Student: The target is a DUF1653 domain-containing protein from Bacillus: MVTCTSIINRKNIVFGVIALPVTEFTGDFVDLRENLVAQDAHTPDGEAIREVRLYCYKGVVFIDREKPHVIYQAEVDYGTDKVWAREVDEFFGMQKLPSGELVKRFVMIETNK

The starting nanobody is: QVQLVETGGGSVQAGDSLTLSCAASERTFRADFMGWYRQVPGKEREPVAALFSESGITNYADSVEGRFTISRDNAKNTMYLRMSSLKPEDTAVYYCAAVRYDYSGERYDYWGQGTQVTVSS

A model of the two together, with the target as the first chain:
Amino acid sequence: MVTCTSIINRKNIVFGVIALPVTEFTGDFVDLRENLVAQDAHTPDGEAIREVRLYCYKGVVFIDREKPHVIYQAEVDYGTDKVWAREVDEFFGMQKLPSGELVKRFVMIETNK
Amino acid sequence: QVQLVETGGGSVQAGDSLTLSCAASERTFRADFMGWYRQVPGKEREPVAALFSESGITNYADSVEGRFTISRDNAKNTMYLRMSSLKPEDTAVYYCAAVRYDYSGERYDYWGQGTQVTVSS
């Protein structure tokens, strides 16, 4: 697992798995087995957090969306089932600070101490 | 108990179109995903099309893609399978299915009793 921090929110997270979009699922769809609901990291500010269903099929996690997502847990939620889902492109992408500077949305940090 | 009821089956000629409907017995029924299966006697039931309720994402078996369209009418709480360019190979009993998860994460599967579609040459 990889530990990261959000540049803007100052939150530590653990990167867990990549969930594939259900558009890539090719099996028997009643054999998809749900086991978790993720919090949608793309929920607009000020709105109640949207939830998205995760499914498991033969060890692969699928998400009820059109794009692959990183599934991760924020430090405040460690030891619970609460996880976040963020599009892969955004998780590993850049964001613009109010100053106009482009930075990575998440950076790797050391977890010891 | 919620029951799923298929309608719209029948006999048609190759090249014709036919639309199947699947209605839940309770107006407030909501599924996390739902879809259609078909079964030819002596063979295993196979998936045909799926619809994920929140996202609206659809998925199709290769053998029907481009010819069949799954859709939902939220006002009627009814799912449809529009089948066009029908072939004799599409002859089967068609079943609708739905999956719902409750607040505790418990899974409930619902199946209709099936409707016959027969496509003649």
């Amino acid at each position: 697992m990889v530990t990261c921090t959000s540049i803007i929110n100052r939150k530590n997270i653990v990167f867990g798995v990549i969930a594939l979009p259900v558009t890539e699922f090719t099996g028997d769809f009643v054999d998809l087995r749900e086991n978790l609901v993720a919090q949608d990291a793309h929920t607009p500010d000020g709105e109640a957090i949207r939830e998205v269903r995760l499914y498991c099929y033969k060890g692969v996690v699928f998400i009820d969306r059109e794009k692959p997502h990183v599934i991760y847990q924020a430090e405040v939620d460690y030891g619970t089932d609460k996880v976040w889902a963020r599009e892969v492109d955004e998780f590993f992408g850049m964001q613009k600070l109010p100053s106009g500077e482009l930075v990575k949305r998440f950076v790797m940090i050391e977890t010891n101490k | 108990q919620v029951q799923l009821v298929e309608t719209g089956g029948g006999s048609v000629q190759a090249g014709d179109s036919l639309t199947l409907s699947c209605a839940a017995s309770e107006r407030t029924f909501r599924a996390d995903f739902m879809g259609w299966y078909r079964q030819v006697p002596g063979k295993e039931r196979e998936p045909v099309a799926a619809l994920f309720s929140e996202s609206g994402i659809t998925n199709y078996a290769d053998s029907v893609e481009g010819r069949f369209t799954i859709s939902r009418d939220n006002a009627k709480n009814t799912m449809y399978l529009r089948m066009s360019s029908l072939k004799p190979e599409d002859t089967a009993v068609y079943y609708c299915a739905a999956v719902r998860y409750d607040y505790s994460g418990e899974r409930y599967d619902y199946w209709g009793q099936g409707t016959q579609v027969t496509v003649s040459s």

Tutor: Every structure and outcome here is computed by comparing predicted interfaces, and none is measured.

Student: Numbering sequentially along each chain, the first round edits the binder's CDR3: Tyr101→Phe, Gly105→Ser and Arg107→Gln. What happens?

Tutor: Predicted binding is stronger, and all three edits enter the running best. Arg107 lies near the target's like-charged Arg33, whereas neutral Gln107 hydrogen-bonds to it, plausibly easing repulsion. Ser105 adds a hydrogen bond to target Glu34. Phe101 loses a bond to that residue's backbone but packs against both Arg33 and Glu34. No edit can be credited alone.

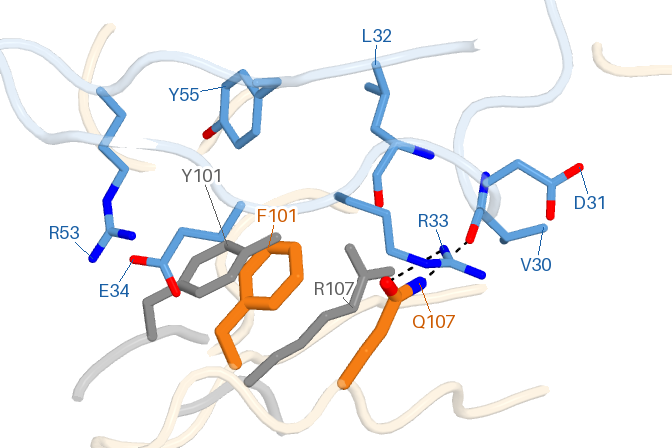
Tyr101→Phe and Arg107→Gln near target Arg33 and Glu34, with old side chains gray, new ones orange and target residues blue. Only one of the repeated predictions is pictured each time, with dashes for its possible hydrogen bonds; the text follows the consensus of the predictions, so the two can differ.

Student: What about Ser55→His in CDR2?

Tutor: It weakens predicted binding and is dropped. Serine hydrogen-bonds to Asp64 in a target loop. Histidine instead rests against Asp64 and Arg65 and bonds to Arg65, so its ring may suit this spot less well.

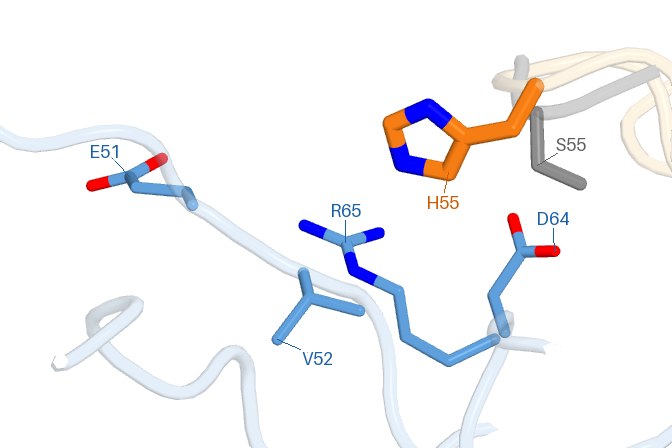
Ser55→His beside target Asp64 and Arg65.

Student: And Asp32→Glu and Gly35→Asp in CDR1, with Ser105→Gly?

Tutor: Predicted binding is weaker, so the running best stands. Glu32 keeps the salt bridge to target Arg53, but Gly105 loses the hydrogen bond to Glu34. Asp35 puts a charge against the target's hydrophobic Phe29, which binder Tyr37 stops packing against. Either change could be costly.

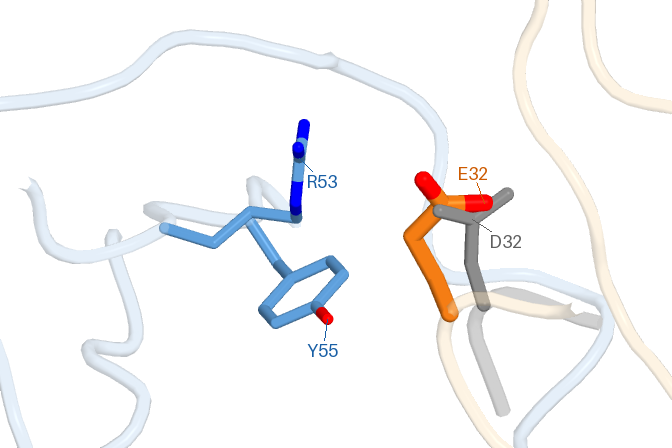
Asp32→Glu with target Arg53 and Tyr55.

Student: How does Gly35→Ala fare alongside Ser53→Arg in CDR2?

Tutor: The pair gives stronger predicted binding and joins the running best. Glycine hardly reaches target Phe29, while alanine's methyl group packs against it. Binder Asn59 also gains contact with that ring, though it loses a bond to target Thr23. Binder position 53 has no consistent contact before or after, so better packing is a plausible explanation, but it is not isolated.

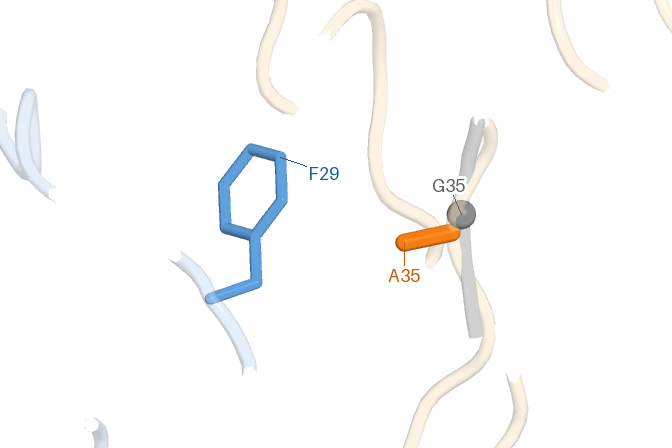
Gly35→Ala next to target Phe29.

Student: What comes of Ala50→Phe and Phe52→Tyr in CDR2, plus Val99→Trp in CDR3?

Tutor: Predicted binding is much weaker, and the edits are discarded. In the running best, Ala50 touches target Phe29, Val99 touches Val30, and Phe52 lies against Val22, Leu32, Tyr55 and Asp64. Three larger side chains may overcrowd this mostly hydrophobic surface, but there is no reliable pose to inspect.

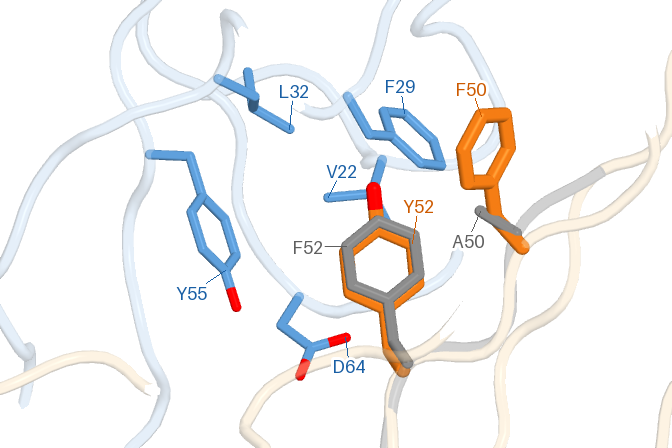
Phe52→Tyr and Ala50→Phe among target Val22, Phe29, Leu32 and Tyr55.

Student: And Ala50→Gly with Ser105→Asp?

Tutor: That weakens predicted binding, so neither stays. Without its methyl group, position 50 nearly loses touch with target Phe29. Ser105 only grazes target Glu34 in the running best, and aspartate brings a like charge close to it. Lost packing and repulsion may both contribute.

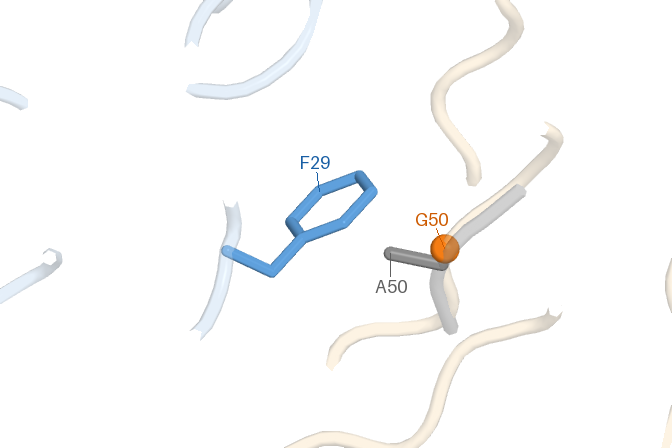
Ala50→Gly beside target Phe29.

Student: Next are Ala35→Ser, Ser55→Ile and, also in CDR2, Thr58→Pro.

Tutor: Predicted binding is far weaker, with no dependable pose, and the running best holds. Serine puts a polar group where alanine meets target Phe29, and isoleucine cannot replace Ser55's side-chain bond to Asp64. Thr58 only brushes target Thr23, but proline could distort the binder's backbone. The causes cannot be separated.

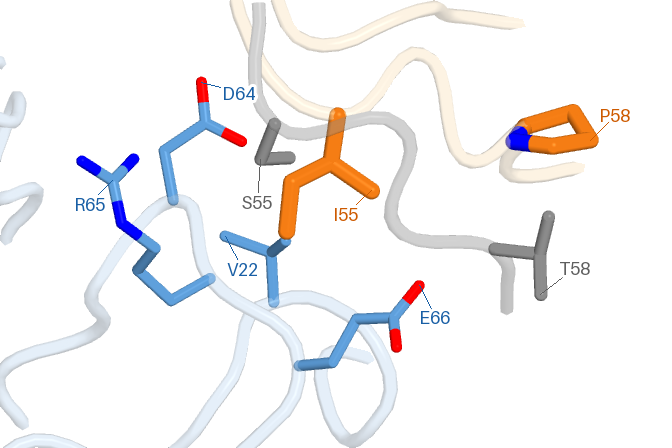
Ser55→Ile and Thr58→Pro near target Val22, Asp64, Arg65 and Glu66.

Student: What do Phe33→Val in CDR1 and Phe52→Lys do?

Tutor: They leave predicted binding much weaker and are set aside. Binder Phe33 covers target Phe29, Leu32 and Tyr55, sharing the last two with Phe52. No trustworthy pose emerges, but shrinking one ring and replacing the other with a charge probably dismantles this hydrophobic cluster.

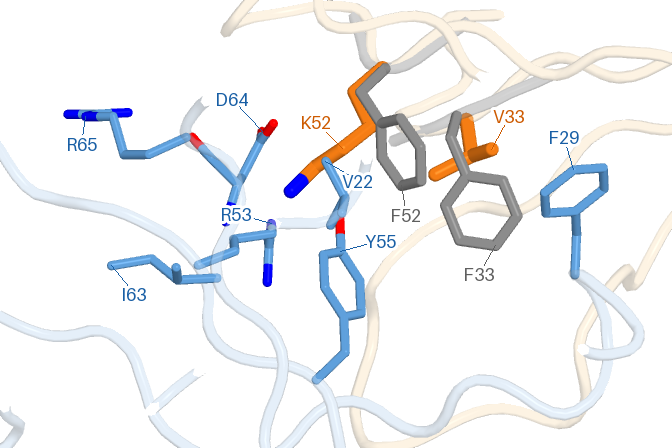
Phe52→Lys and Phe33→Val laid onto the earlier design's pose, near target Val22, Phe29 and Tyr55.

Student: How about Phe101→Tyr and Asp102→Asn in CDR3?

Tutor: Predicted binding is essentially unchanged, so the running best keeps Phe101 and Asp102. Either ring packs against target Arg33, Glu34 and Tyr55. Tyrosine adds a hydrogen bond to the Leu32 backbone, while binder Tyr37 loses packing against target Val30. Position 102 scarcely reaches the target in either form.

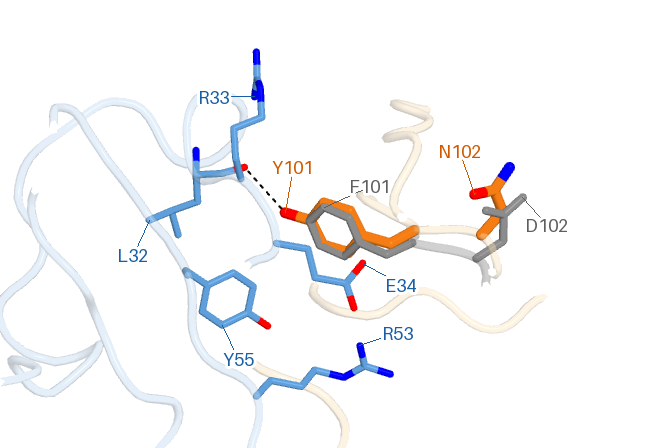
Phe101→Tyr and Asp102→Asn near target Leu32, Arg33, Glu34 and Tyr55.

Student: And Glu54→Asn with Asn59→Tyr, both in CDR2?

Tutor: Much weaker predicted binding rules the pair out. Glu54 makes only glancing contacts, but Asn59 hydrogen-bonds to the target backbone at Val22 and Phe25 and touches Phe29. A bulky tyrosine is unlikely to reproduce those bonds, though no reliable pose is available to show it.

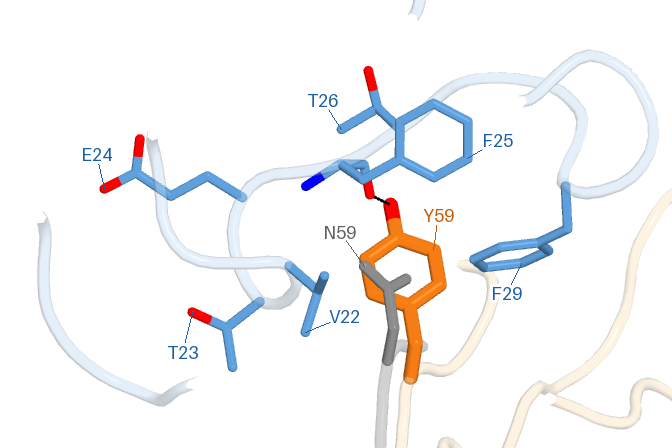
Asn59→Tyr beside target Val22, Phe25 and Phe29.

Student: What does Phe52→Asn do alone?

Tutor: Predicted binding becomes far weaker, no convincing pose remains, and Phe52 stays. This single edit shows that the position matters. A small polar amide presumably cannot replace the ring's packing against target Val22, Leu32 and Tyr55.

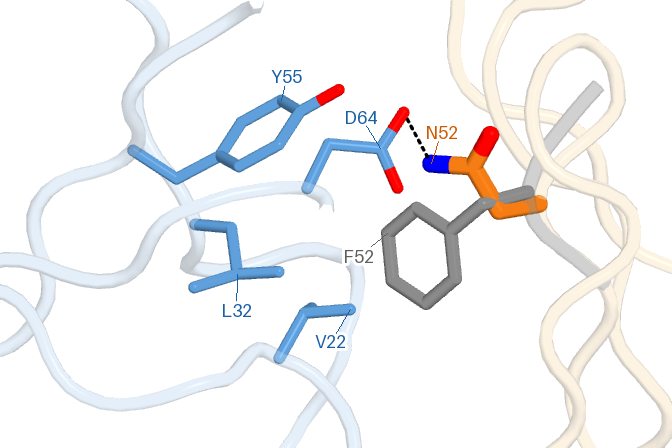
Phe52→Asn among target Val22, Leu32, Tyr55 and Asp64.

Student: And Ser55→Lys?

Tutor: Predicted binding is about the same, and serine remains. Lysine gives up the bond to target Asp64 and approaches the like charges of Arg50 and Arg65, yet also packs against Arg65. That bond therefore seems dispensable, and the contacts don't clearly explain why lysine fares better than histidine.

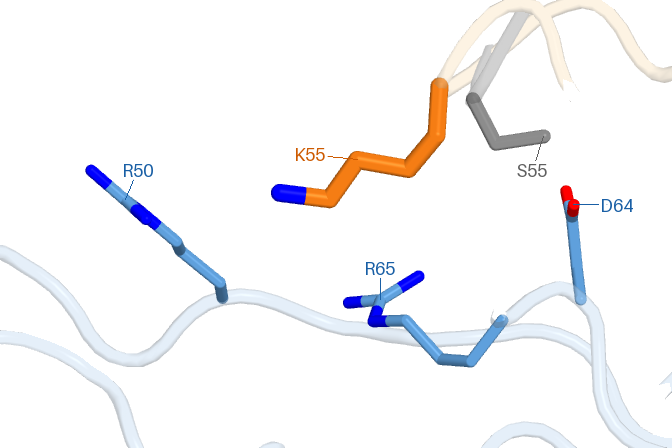
Ser55→Lys near target Arg50, Asp64 and Arg65.

Student: What follows from Phe52→Trp with Asn59→Asp?

Tutor: Far weaker predicted binding, so both are dropped. Tryptophan may be too large for the space by target Val22 and Leu32, and aspartate lacks the amide that lets Asn59 donate hydrogen bonds. With no settled pose, both ideas are inferences.

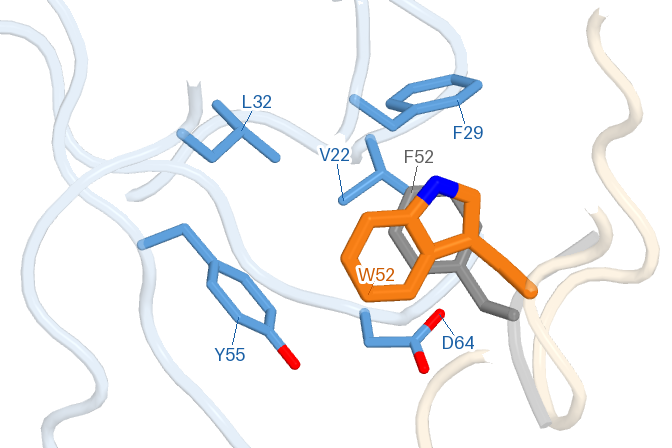
Phe52→Trp among target Val22, Phe29, Leu32 and Tyr55.

Student: And Phe52→Met with Asn59→Ser?

Tutor: Predicted binding is much weaker, without a reliable pose, and the running best stays. Methionine is hydrophobic but lacks the flat ring that meets target Tyr55. Serine may be too short to bridge the backbone of Val22 and Phe25. Either could be responsible.

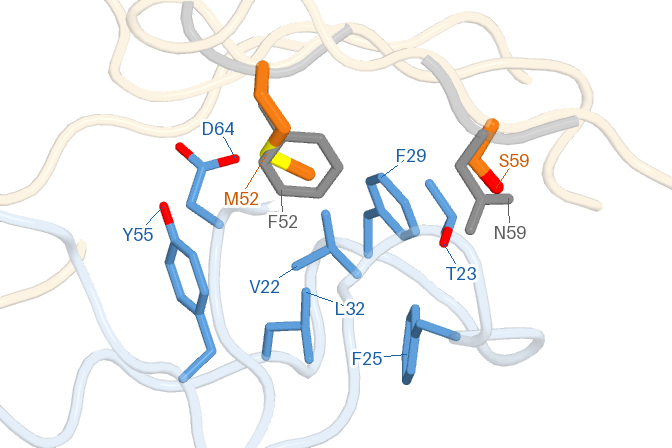
Phe52→Met and Asn59→Ser near target Val22, Phe25, Leu32 and Tyr55.

Student: How do Asp32→Tyr, Ser55→Asp and Asn59→Tyr fare together?

Tutor: They make predicted binding far weaker, and none is kept. The pose is uncertain, but Tyr32 cannot form the salt bridge to target Arg53, Asp55 would face the like-charged Asp64, and Tyr59 removes the amide that bonds to the target backbone.

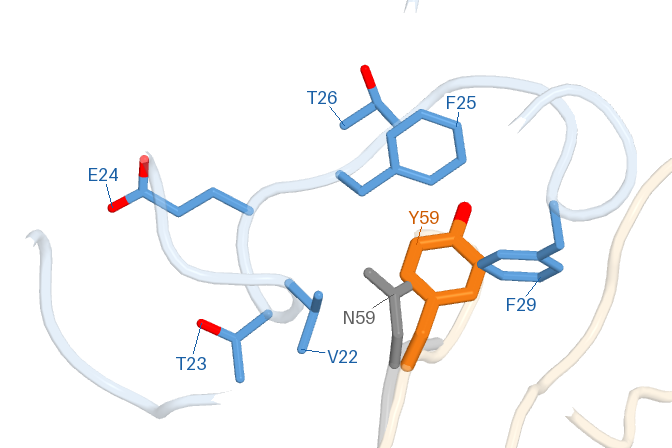
Asn59→Tyr laid onto the earlier design's pose, beside target Val22, Phe25 and Phe29.

Student: What about Asn59→Asp by itself?

Tutor: Predicted binding is much weaker, with no credible pose, so Asn59 stays. Aspartate has nearly the same shape, but its charged side chain cannot donate hydrogen bonds, which suggests the bonds to target Val22 and Phe25 matter greatly. This edit could also suffice to explain the earlier result with Phe52→Trp.

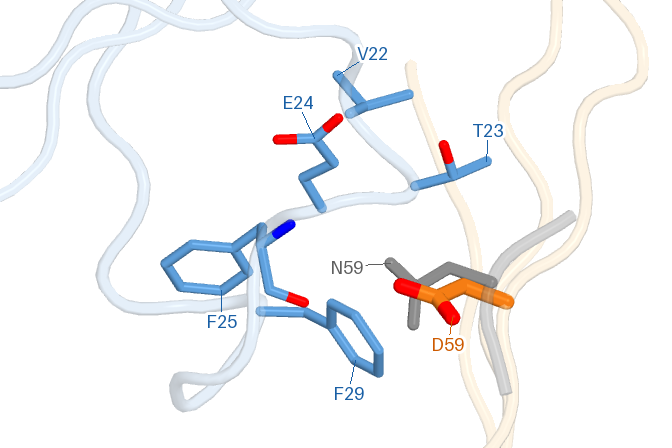
Asn59→Asp beside target Val22, Thr23, Glu24 and Phe25.

Student: And Phe33→Met, Val99→Ala and Phe101→Pro?

Tutor: These give far weaker predicted binding and are discarded. Met33 still touches target Phe29 but loses Leu32 and Tyr55. Ala99 loses Val30, and Pro101 gives up the packing against Arg33, Glu34 and Tyr55. Binder Gln107 also loses its hydrogen bonds. A new salt bridge from binder Asp109 to target Arg33 apparently cannot compensate.

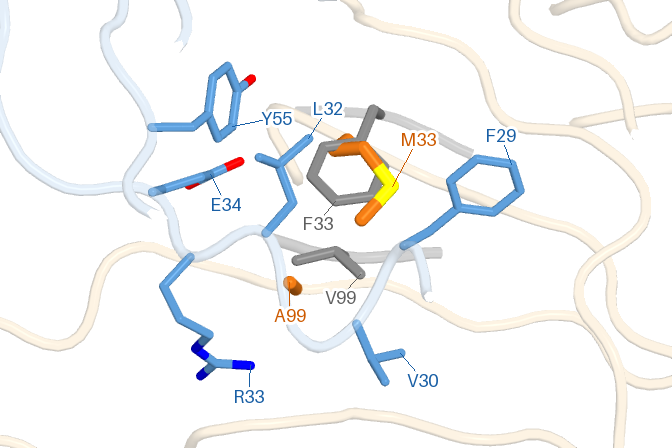
Phe33→Met and Val99→Ala near target Phe29, Val30, Leu32 and Tyr55.

Student: What does Ile57→Ala in CDR2 do?

Tutor: It strengthens predicted binding and enters the running best. Isoleucine touches target Val22, Arg65 and Glu66, and alanine keeps only Glu66. Binder Val99 also loses its packing against target Val30. However, the backbones of binder Glu54 and Ser55 now hydrogen-bond to target Asp64, and Ser55 packs against Arg65. Less bulk may let CDR2 settle closer to that loop.

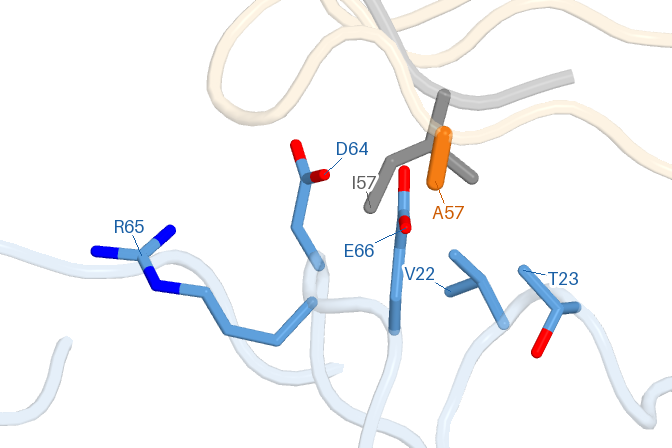
Ile57→Ala near target Val22, Asp64, Arg65 and Glu66.

Student: Which design is best overall?

Tutor: The one carrying Gly35→Ala, Ser53→Arg, Ile57→Ala, Tyr101→Phe, Gly105→Ser and Arg107→Gln. Its predicted binding is much stronger than the starting nanobody's, though the modelled interface is only moderately certain. Its sequence is: QVQLVETGGGSVQAGDSLTLSCAASERTFRADFMAWYRQVPGKEREPVAALFRESGATNYADSVEGRFTISRDNAKNTMYLRMSSLKPEDTAVYYCAAVRFDYSSEQYDYWGQGTQVTVSS

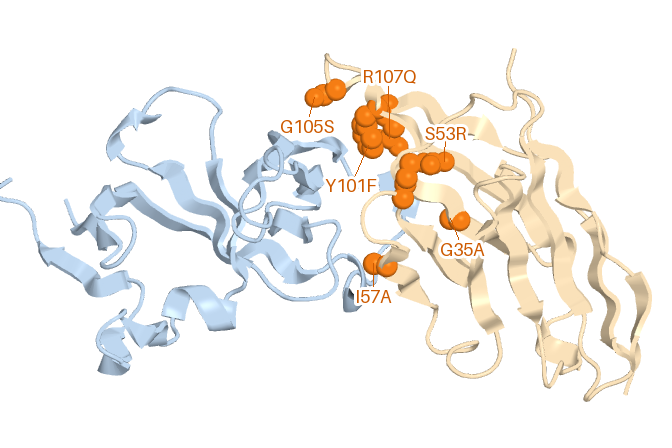
The whole final complex, with the target pale blue, the binder pale orange and side chains that differ from the start as orange spheres.

Student: So what does this target want from a binder?

Tutor: The predictions favor covering the target's hydrophobic Val22, Phe29, Val30, Leu32 and Tyr55. Binder Phe33 and Phe52 supply rings, Ala35 and Ala50 fit against Phe29, and framework Tyr37, Pro47 and Trp111 add packing. Position 101 accommodates phenylalanine or tyrosine.

Among polar contacts, they favor binder Asn59 bonding to the target backbone, an acid at 32 facing target Arg53, and neutral Ser105 and Gln107 near target Glu34 and Arg33. A small side chain at 57 appears to help CDR2 meet target Asp64.

The clearest single-edit evidence supports Phe52, Asn59 and Ala57, while most other preferences rest on combined edits. The predictions argue against replacing Phe52 or Asn59, against histidine at 55 and, more tentatively, against crowding Phe29, putting a charge against it, or placing an acid beside the target's Glu34.